Minibinder mutations against a Lactobacillaceae minor capsid protein

Target, a minor capsid protein from Lactobacillaceae (possibly one domain of it): MNALKELADAINAMPDMPQKVSVGFLSADETLSIYPTKNGSVIDEDFAGNQETRLYYEVAIRTIDQQLGNAIMWSVSDFVKHLKELPSDDFRFETIETTSEPSITQADSRGFFVYTLDVALNVTSNKYKE

Starting design, a 63-residue minibinder: NKLTEEELKQYNRRVAEILASATPAEVEIWQEFVDVFVEENVDAKSAEEYKKQLAEFVKKKLQ

In silico complex, binder last:
Amino acid sequence: MNALKELADAINAMPDMPQKVSVGFLSADETLSIYPTKNGSVIDEDFAGNQETRLYYEVAIRTIDQQLGNAIMWSVSDFVKHLKELPSDDFRFETIETTSEPSITQADSRGFFVYTLDVALNVTSNKYKE
Amino acid sequence: NKLTEEELKQYNRRVAEILASATPAEVEIWQEFVDVFVEENVDAKSAEEYKKQLAEFVKKKLQ
Repeated sequence: MNALKELADAINAMPDMPQKVSVGFLSADETLSIYPTKNGSVIDEDFAGNQETRLYYEVAIRTIDQQLGNAIMWSVSDFVKHLKELPSDDFRFETIETTSEPSITQADSRGFFVYTLDVALNVTSNKYKE
Repeated sequence: NKLTEEELKQYNRRVAEILASATPAEVEIWQEFVDVFVEENVDAKSAEEYKKQLAEFVKKKLQ
């Protein structure tokens, strides 16, 4: 299943984004990253082997420019709130929601700060398919 | 642009710690993350070796 890649690709296709999201943990350098968080699980399954999975991700930016970081993360939040589909051969998109608003969760001694945004994505896939 | 070998070892260690308490569903989610991350950040030859090592670790963990 390629849900993380498809979500990252959708974010990278947003118009007017000044930087790309990378799949990875947040590095010490200025980066925009997306990575899974805990508690992803199969929440429903039918007799045909169709499984609905709820996936949890965090989008995070490290930047010296607080106004830019704020603008980027609120744009991503708004994009997620209005996302209606993720095309894929591997899963059917069900829903997506933000589970937090963009917020500063830490800053370092160099004057860089981190915004984070939490996202939950529900997809259905068939456990018997290729 | 690409990660050093040492940075990749640090990522692998962090993922292994997360997988120590992971459910089977979480293992699959984190496996996708590693696969995408490696394809984007590591040269193709090193990527194959890294994925092989992680797959062996995950198999051993789930025994």

The site included the target's V23-G24-F25 loop, the strand carrying Y35 and P36, the stretch from K38 to V42, and the N-terminal region around L4. In the starting design, Y11, R14, V15 and I18 of binder helix 1 gathered around target F25. Helix 2 laid I29, W30, E32, F33, V36 and F37 across the site.

All structures here, and all gains, losses and ties in binding, were computed estimates rather than measurements. Each variant was made from, and compared with, the best design so far, called the template. Mutations always refer to the binder.

The first variant combined E26->S and F37->Y in helix 2 and was predicted to bind more weakly. E26 had hydrogen-bonded to the backbone of target N39, and F37 had rested against target G24. The variant had no reliable pose, so the shorter serine and the added tyrosine hydroxyl could not be judged separately.

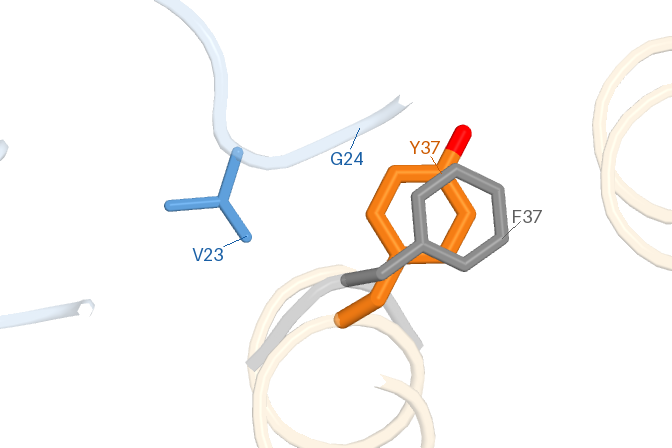
F37->Y beside target V23 and G24, with the old side chain gray, the new one orange and target residues blue. Each close-up shows one of several predicted models, with close polar atoms joined by dashes; some don't hold up in repeat predictions, and the text doesn't count them.

In the computational screen, I18->W in helix 1 was predicted to weaken binding. I18 had been one of the side chains enclosing target F25. Tryptophan may have been too bulky for that shared space, although no dependable model of the complex emerged to confirm a clash.

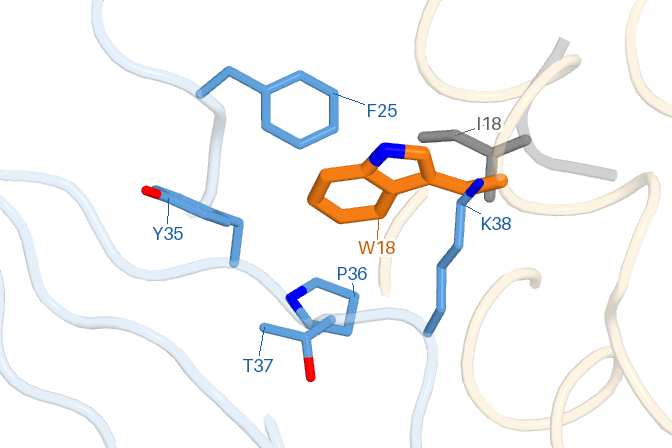
I18->W with target F25, Y35, P36, T37 and K38.

The modelled effect of E26->V on binding was detrimental. Valine cannot make the side-chain hydrogen bond that glutamate had made to the backbone of target N39, and the variant's placement was uncertain. Both replacements at this position shortened the side chain and removed its charge, so either reach or charge may have mattered.

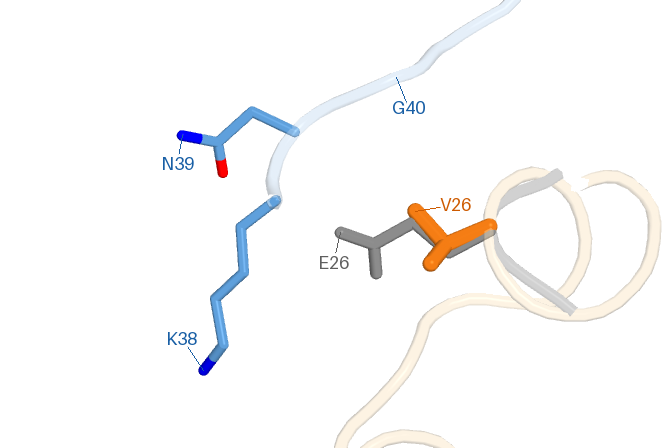
E26->V overlaid on the template's pose, with target K38, N39 and G40.

The next model carried A25->V in helix 2, which appeared to enhance predicted binding. Alanine had only grazed target G40, S41 and V42, whereas valine packed against S41. Its two extra methyl groups probably filled space at the edge of the interface. This variant became the template.

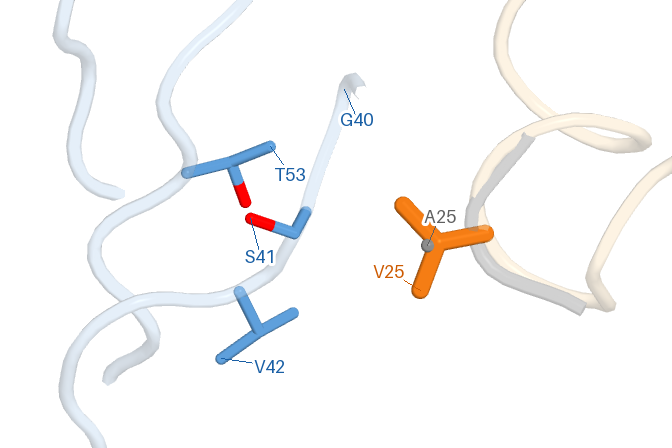
A25->V with target G40, S41, V42 and T53.

R14->I in helix 1 was unfavorable for predicted binding. Isoleucine lay against target F25, as arginine had, but binder Y11 lost its hydrogen bond to the F25 backbone and binder V15 lost contact with that residue. The cost in this variant may therefore have come from a loosened hold by the neighbouring side chains.

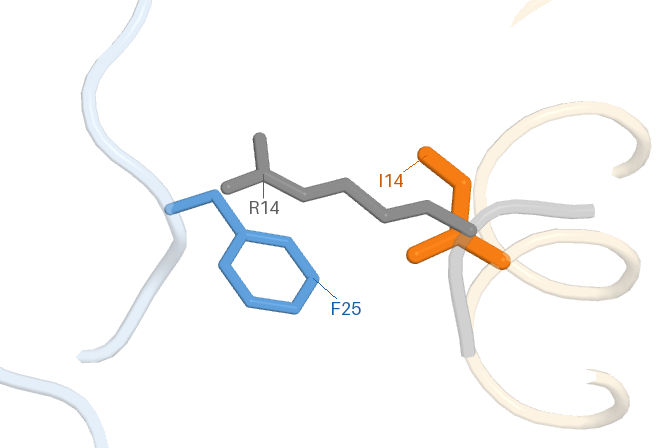
R14->I next to target F25.

With A22->E, the binder's engagement with the target was expected to be severely impaired. A22 sat in the loop between helices 1 and 2 and made no stable contact with the target, and the variant could not be placed with confidence. The contacts did not explain this result, though a large charged residue might have disturbed the turn.

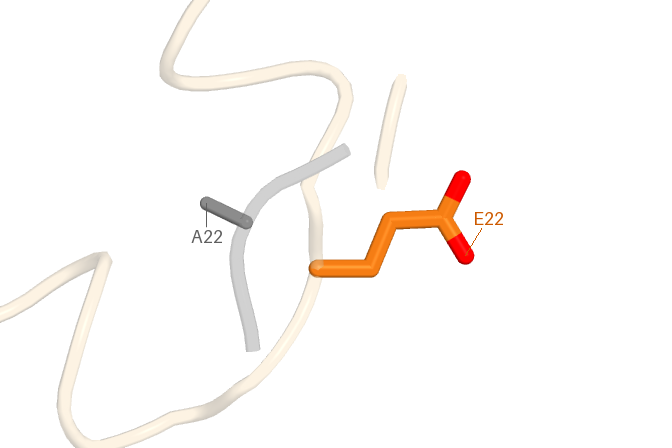
A22->E, with no target residue near enough to be drawn.

F33->L in helix 2 was predicted to weaken binding greatly. F33 had occupied the centre of the interface, touching target L4, V23, G24, F25, Y35 and P36. No trustworthy pose was found with leucine, which is also hydrophobic but probably lacked the broad, flat surface needed to span this patch.

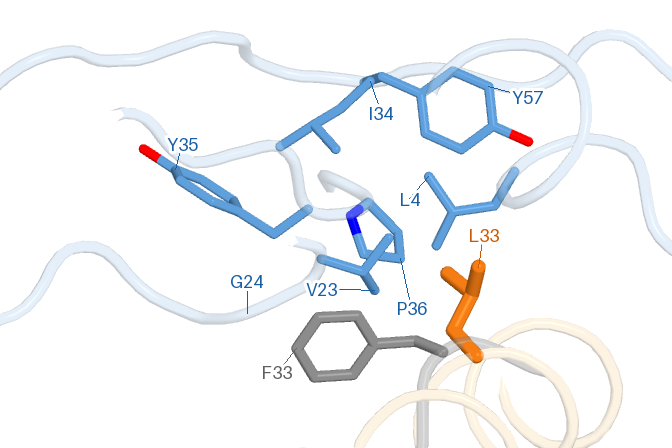
F33->L overlaid on the template's pose, with target L4, V23, G24, I34, Y35, P36 and Y57.

The combined effect of V25->I and E40->Q, both in helix 2, was computed to be about neutral. Isoleucine traded valine's contact with target S41 for contacts with target V42 and T53. Glutamine hydrogen-bonded to the backbone of target V23, a residue that E40 had only brushed. Both may have been tolerated, or their effects may have cancelled. The template was kept.

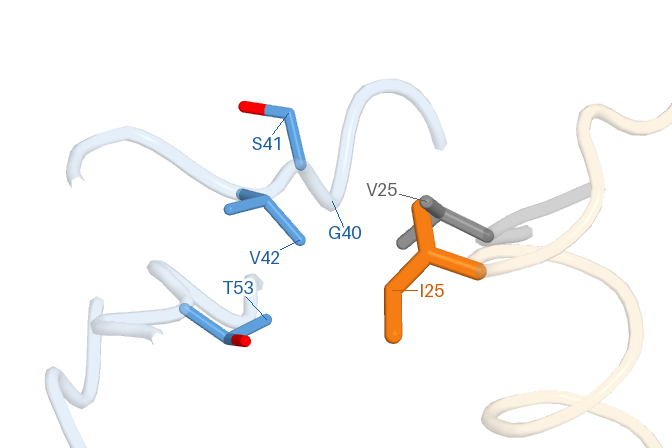
V25->I with target G40, S41, V42 and T53.

Another variant paired E7->Q with R14->I in helix 1, and it was predicted to enhance binding greatly. Neither glutamate nor glutamine at position 7 held a steady contact with the target, and I14 packed against target F25 as R14 had. Binder Y11 and V15 again let go of F25, but this time Q10 and R13 packed against it, and Q10 replaced Y11 as the hydrogen-bond partner of its backbone.

Because R14->I alone had lowered predicted binding on the same template, E7->Q made the difference in this pairing, although it was never tried by itself. Removing a charge may have helped helix 1 settle differently against the target, but the contacts did not show how. Both mutations joined V25 in the new template.

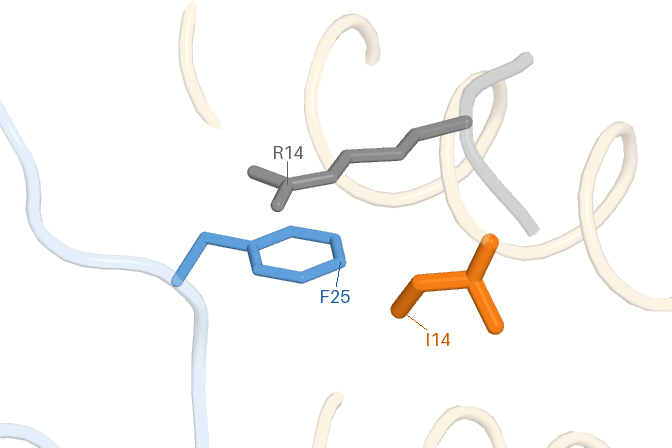
R14->I next to target F25, with the earlier binder overlaid on the variant's pose.

V36->N in helix 2 was strongly unfavorable for predicted binding. V36 had made a nonpolar contact with target V23, and the variant gave no convincing pose. A polar amide probably suited that surface poorly, and asparagine is also a weak helix former.

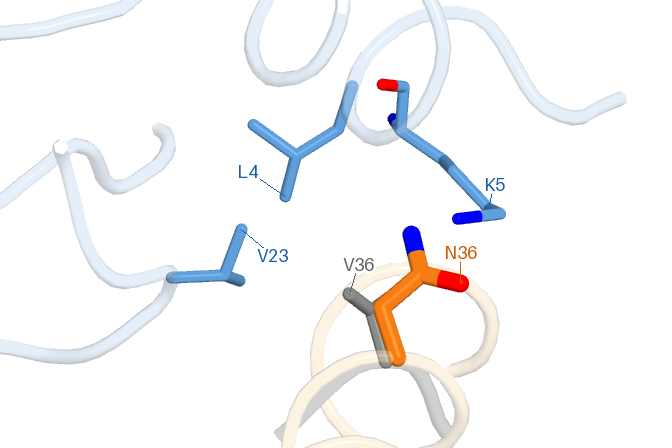
V36->N overlaid on the template's pose, with target L4, K5 and V23.

With E40->Y, binding was expected to be much weaker. In the current template, E40 packed against target V23 and hydrogen-bonded to its backbone. Tyrosine gave up that bond, formed another to target D9, and lay against target S22 and V23. Binder V36 and F37 gained contacts with target K5 and V23, respectively, but the salt bridge from binder E17 to target K38 disappeared. The added packing apparently did not repay the lost polar interactions.

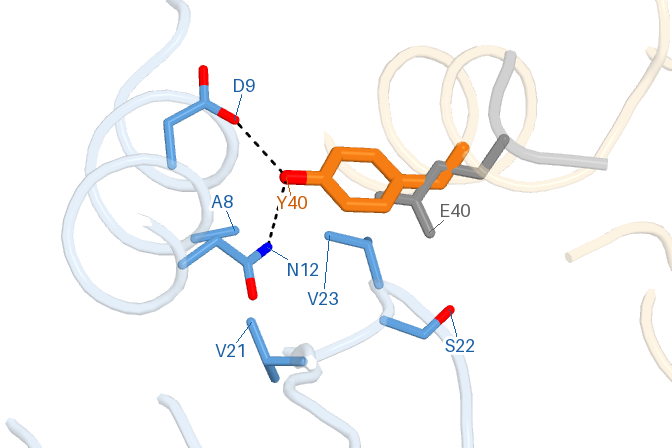
E40->Y with target A8, D9, N12, V21, S22 and V23.

In the screen, R13->K together with I14->G was predicted to weaken binding sharply. Both original residues had packed against target F25, and the variant's position on the target was unresolved. Lysine kept the positive charge, while glycine removed a side chain and tends to destabilize helices, but the pair did not reveal which change was responsible.

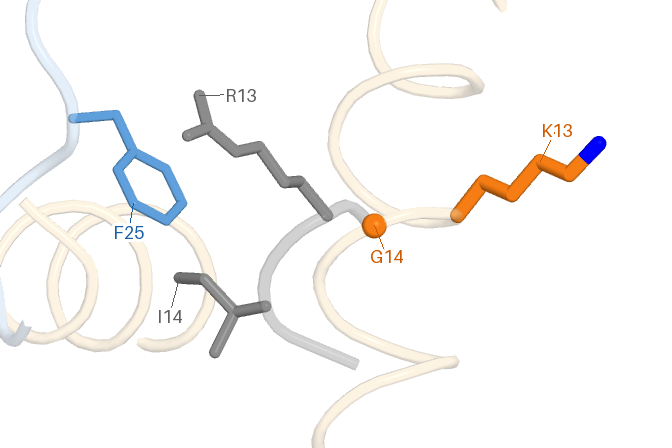
R13->K and I14->G overlaid on the template's pose, next to target F25.

The modelled effect of R13->D with I14->L was detrimental. Leucine still touched target F25, but the short aspartate had no lasting contact with the target. Binder Q10 lost its hydrogen bond to the F25 backbone, binder W30 lost contact with F25, and binder V25 left target V42. Binder E6 gained hydrogen bonds to target S27 and the backbone of target A28, which seemingly did not offset the weaker enclosure of F25.

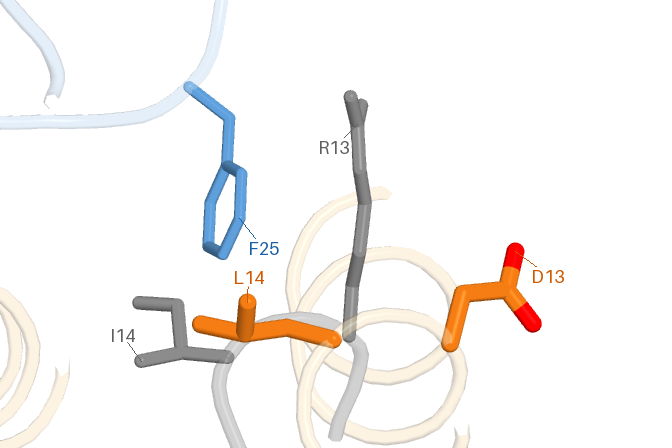
R13->D and I14->L next to target F25.

R13->E was modelled on its own and appeared to impair binding heavily. The contact between R13 and target F25 gave way to a complex with no well-defined pose. Arginine can lay its long chain and flat, positive tip against an aromatic ring, which may be why it suited this position. Every variant that replaced it fared worse, but only this one isolated the change.

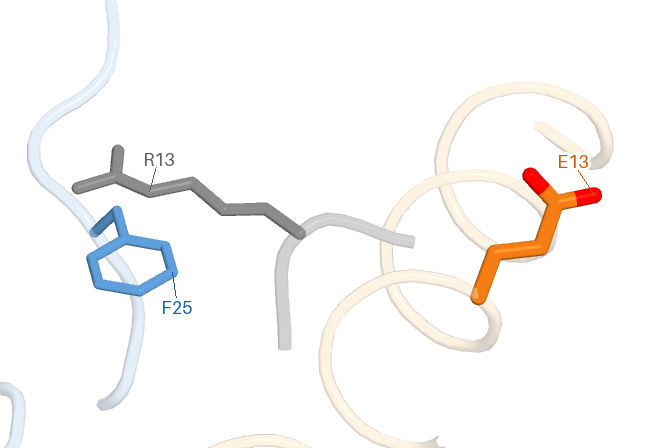
R13->E overlaid on the template's pose, next to target F25.

I14->F was highly unfavorable for predicted binding. Phenylalanine kept the contact with target F25, but helix 2 changed partners. Binder V25 lost target S41, and E32 lost both its packing against target L4 and its hydrogen bond to the backbone of target K5. New contacts formed from binder E17, E32 and V36 to target K38, M1 and K5, respectively. The larger ring may have nudged the binder out of its better fit.

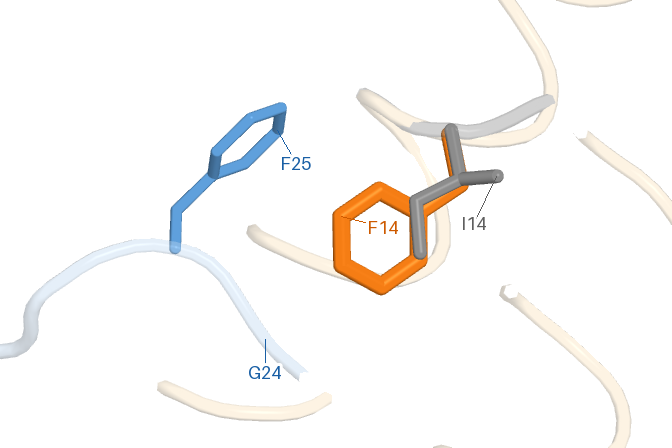
I14->F with target G24 and F25.

With F33->P, engagement with the target was expected to fall steeply. The ring that had bridged target L4, the V23 to F25 loop, Y35 and P36 was gone, and no credible pose remained. Proline probably also distorted helix 2, but the result with leucine suggested that losing the ring was costly enough.

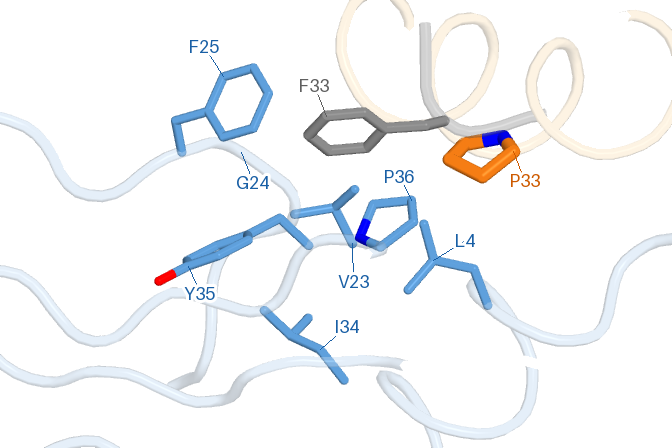
F33->P overlaid on the template's pose, with target L4, V23, G24, F25, I34, Y35 and P36.

V25->Q was predicted to weaken binding. In this template valine packed against target S41 and V42, and glutamine retained only V42. Binder E26 and W30 gained hydrogen bonds to target N39, while binder E17 lost its salt bridge with target K38. A compact, branched nonpolar side chain seemed to fit this edge better than a flexible amide.

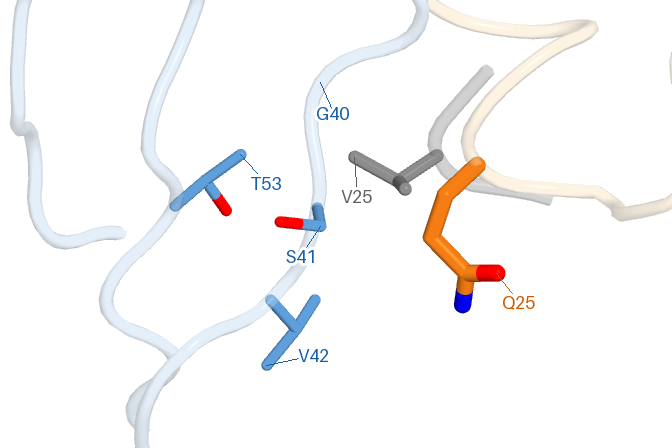
V25->Q with target G40, S41, V42 and T53.

The computed effect of V25->A with W30->I in helix 2 was strongly detrimental. V25 had covered target S41 and V42, and W30 had lain against target F25 and P36. With both side chains smaller, the binder could not be positioned reliably. Alanine had already done less well than valine at position 25, so the share due to losing tryptophan was unclear.

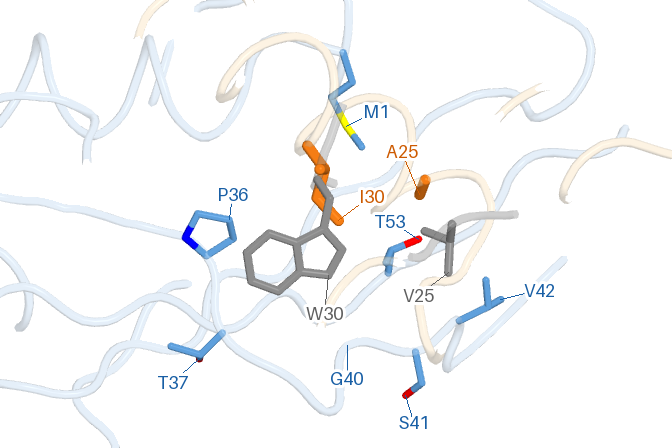
V25->A and W30->I with target M1, P36, T37, G40, S41, V42 and T53.

The best design overall carried E7->Q, R14->I and A25->V. It had a confidently modelled interface and was predicted to bind far better than the starting design.

Final design: NKLTEEQLKQYNRIVAEILASATPVEVEIWQEFVDVFVEENVDAKSAEEYKKQLAEFVKKKLQ

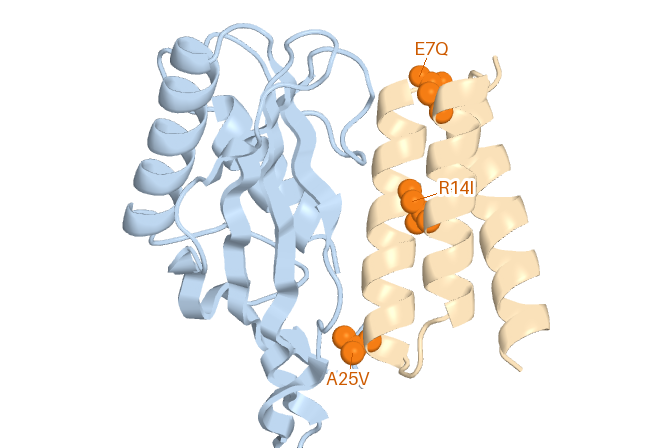
The whole final complex, with the target pale blue, the binder pale orange and the side chains that differ from the start as orange spheres.

For this target, the predictions favored a hydrophobic face on binder helix 2, centred on an aromatic ring at position 33 between target L4, the V23 to F25 loop, Y35 and P36. Around it, they favored nonpolar V36 against target V23 and a small branched residue at position 25 against target S41 and V42. Binder I29, W30 and F37 completed this face, though none was mutated alone. On helix 1, the preferred arrangement surrounded target F25 with Q10, R13 and the medium-sized aliphatic I14, which helped only when accompanied by Q7.

At the rim, the best model used polar side chains to reach exposed target backbone: Q10 to F25, E32 to A3, L4 and K5, and E40 to V23. Binder E17 paired with target K38, and glutamate was preferred at position 26. The predictions argued against large aromatics at binder positions 14, 18 and 40, glutamate at 13 or 22, polar amides at 25 or 36, and leucine or proline at 33. New peripheral contacts generally did not compensate for disturbing the established ones.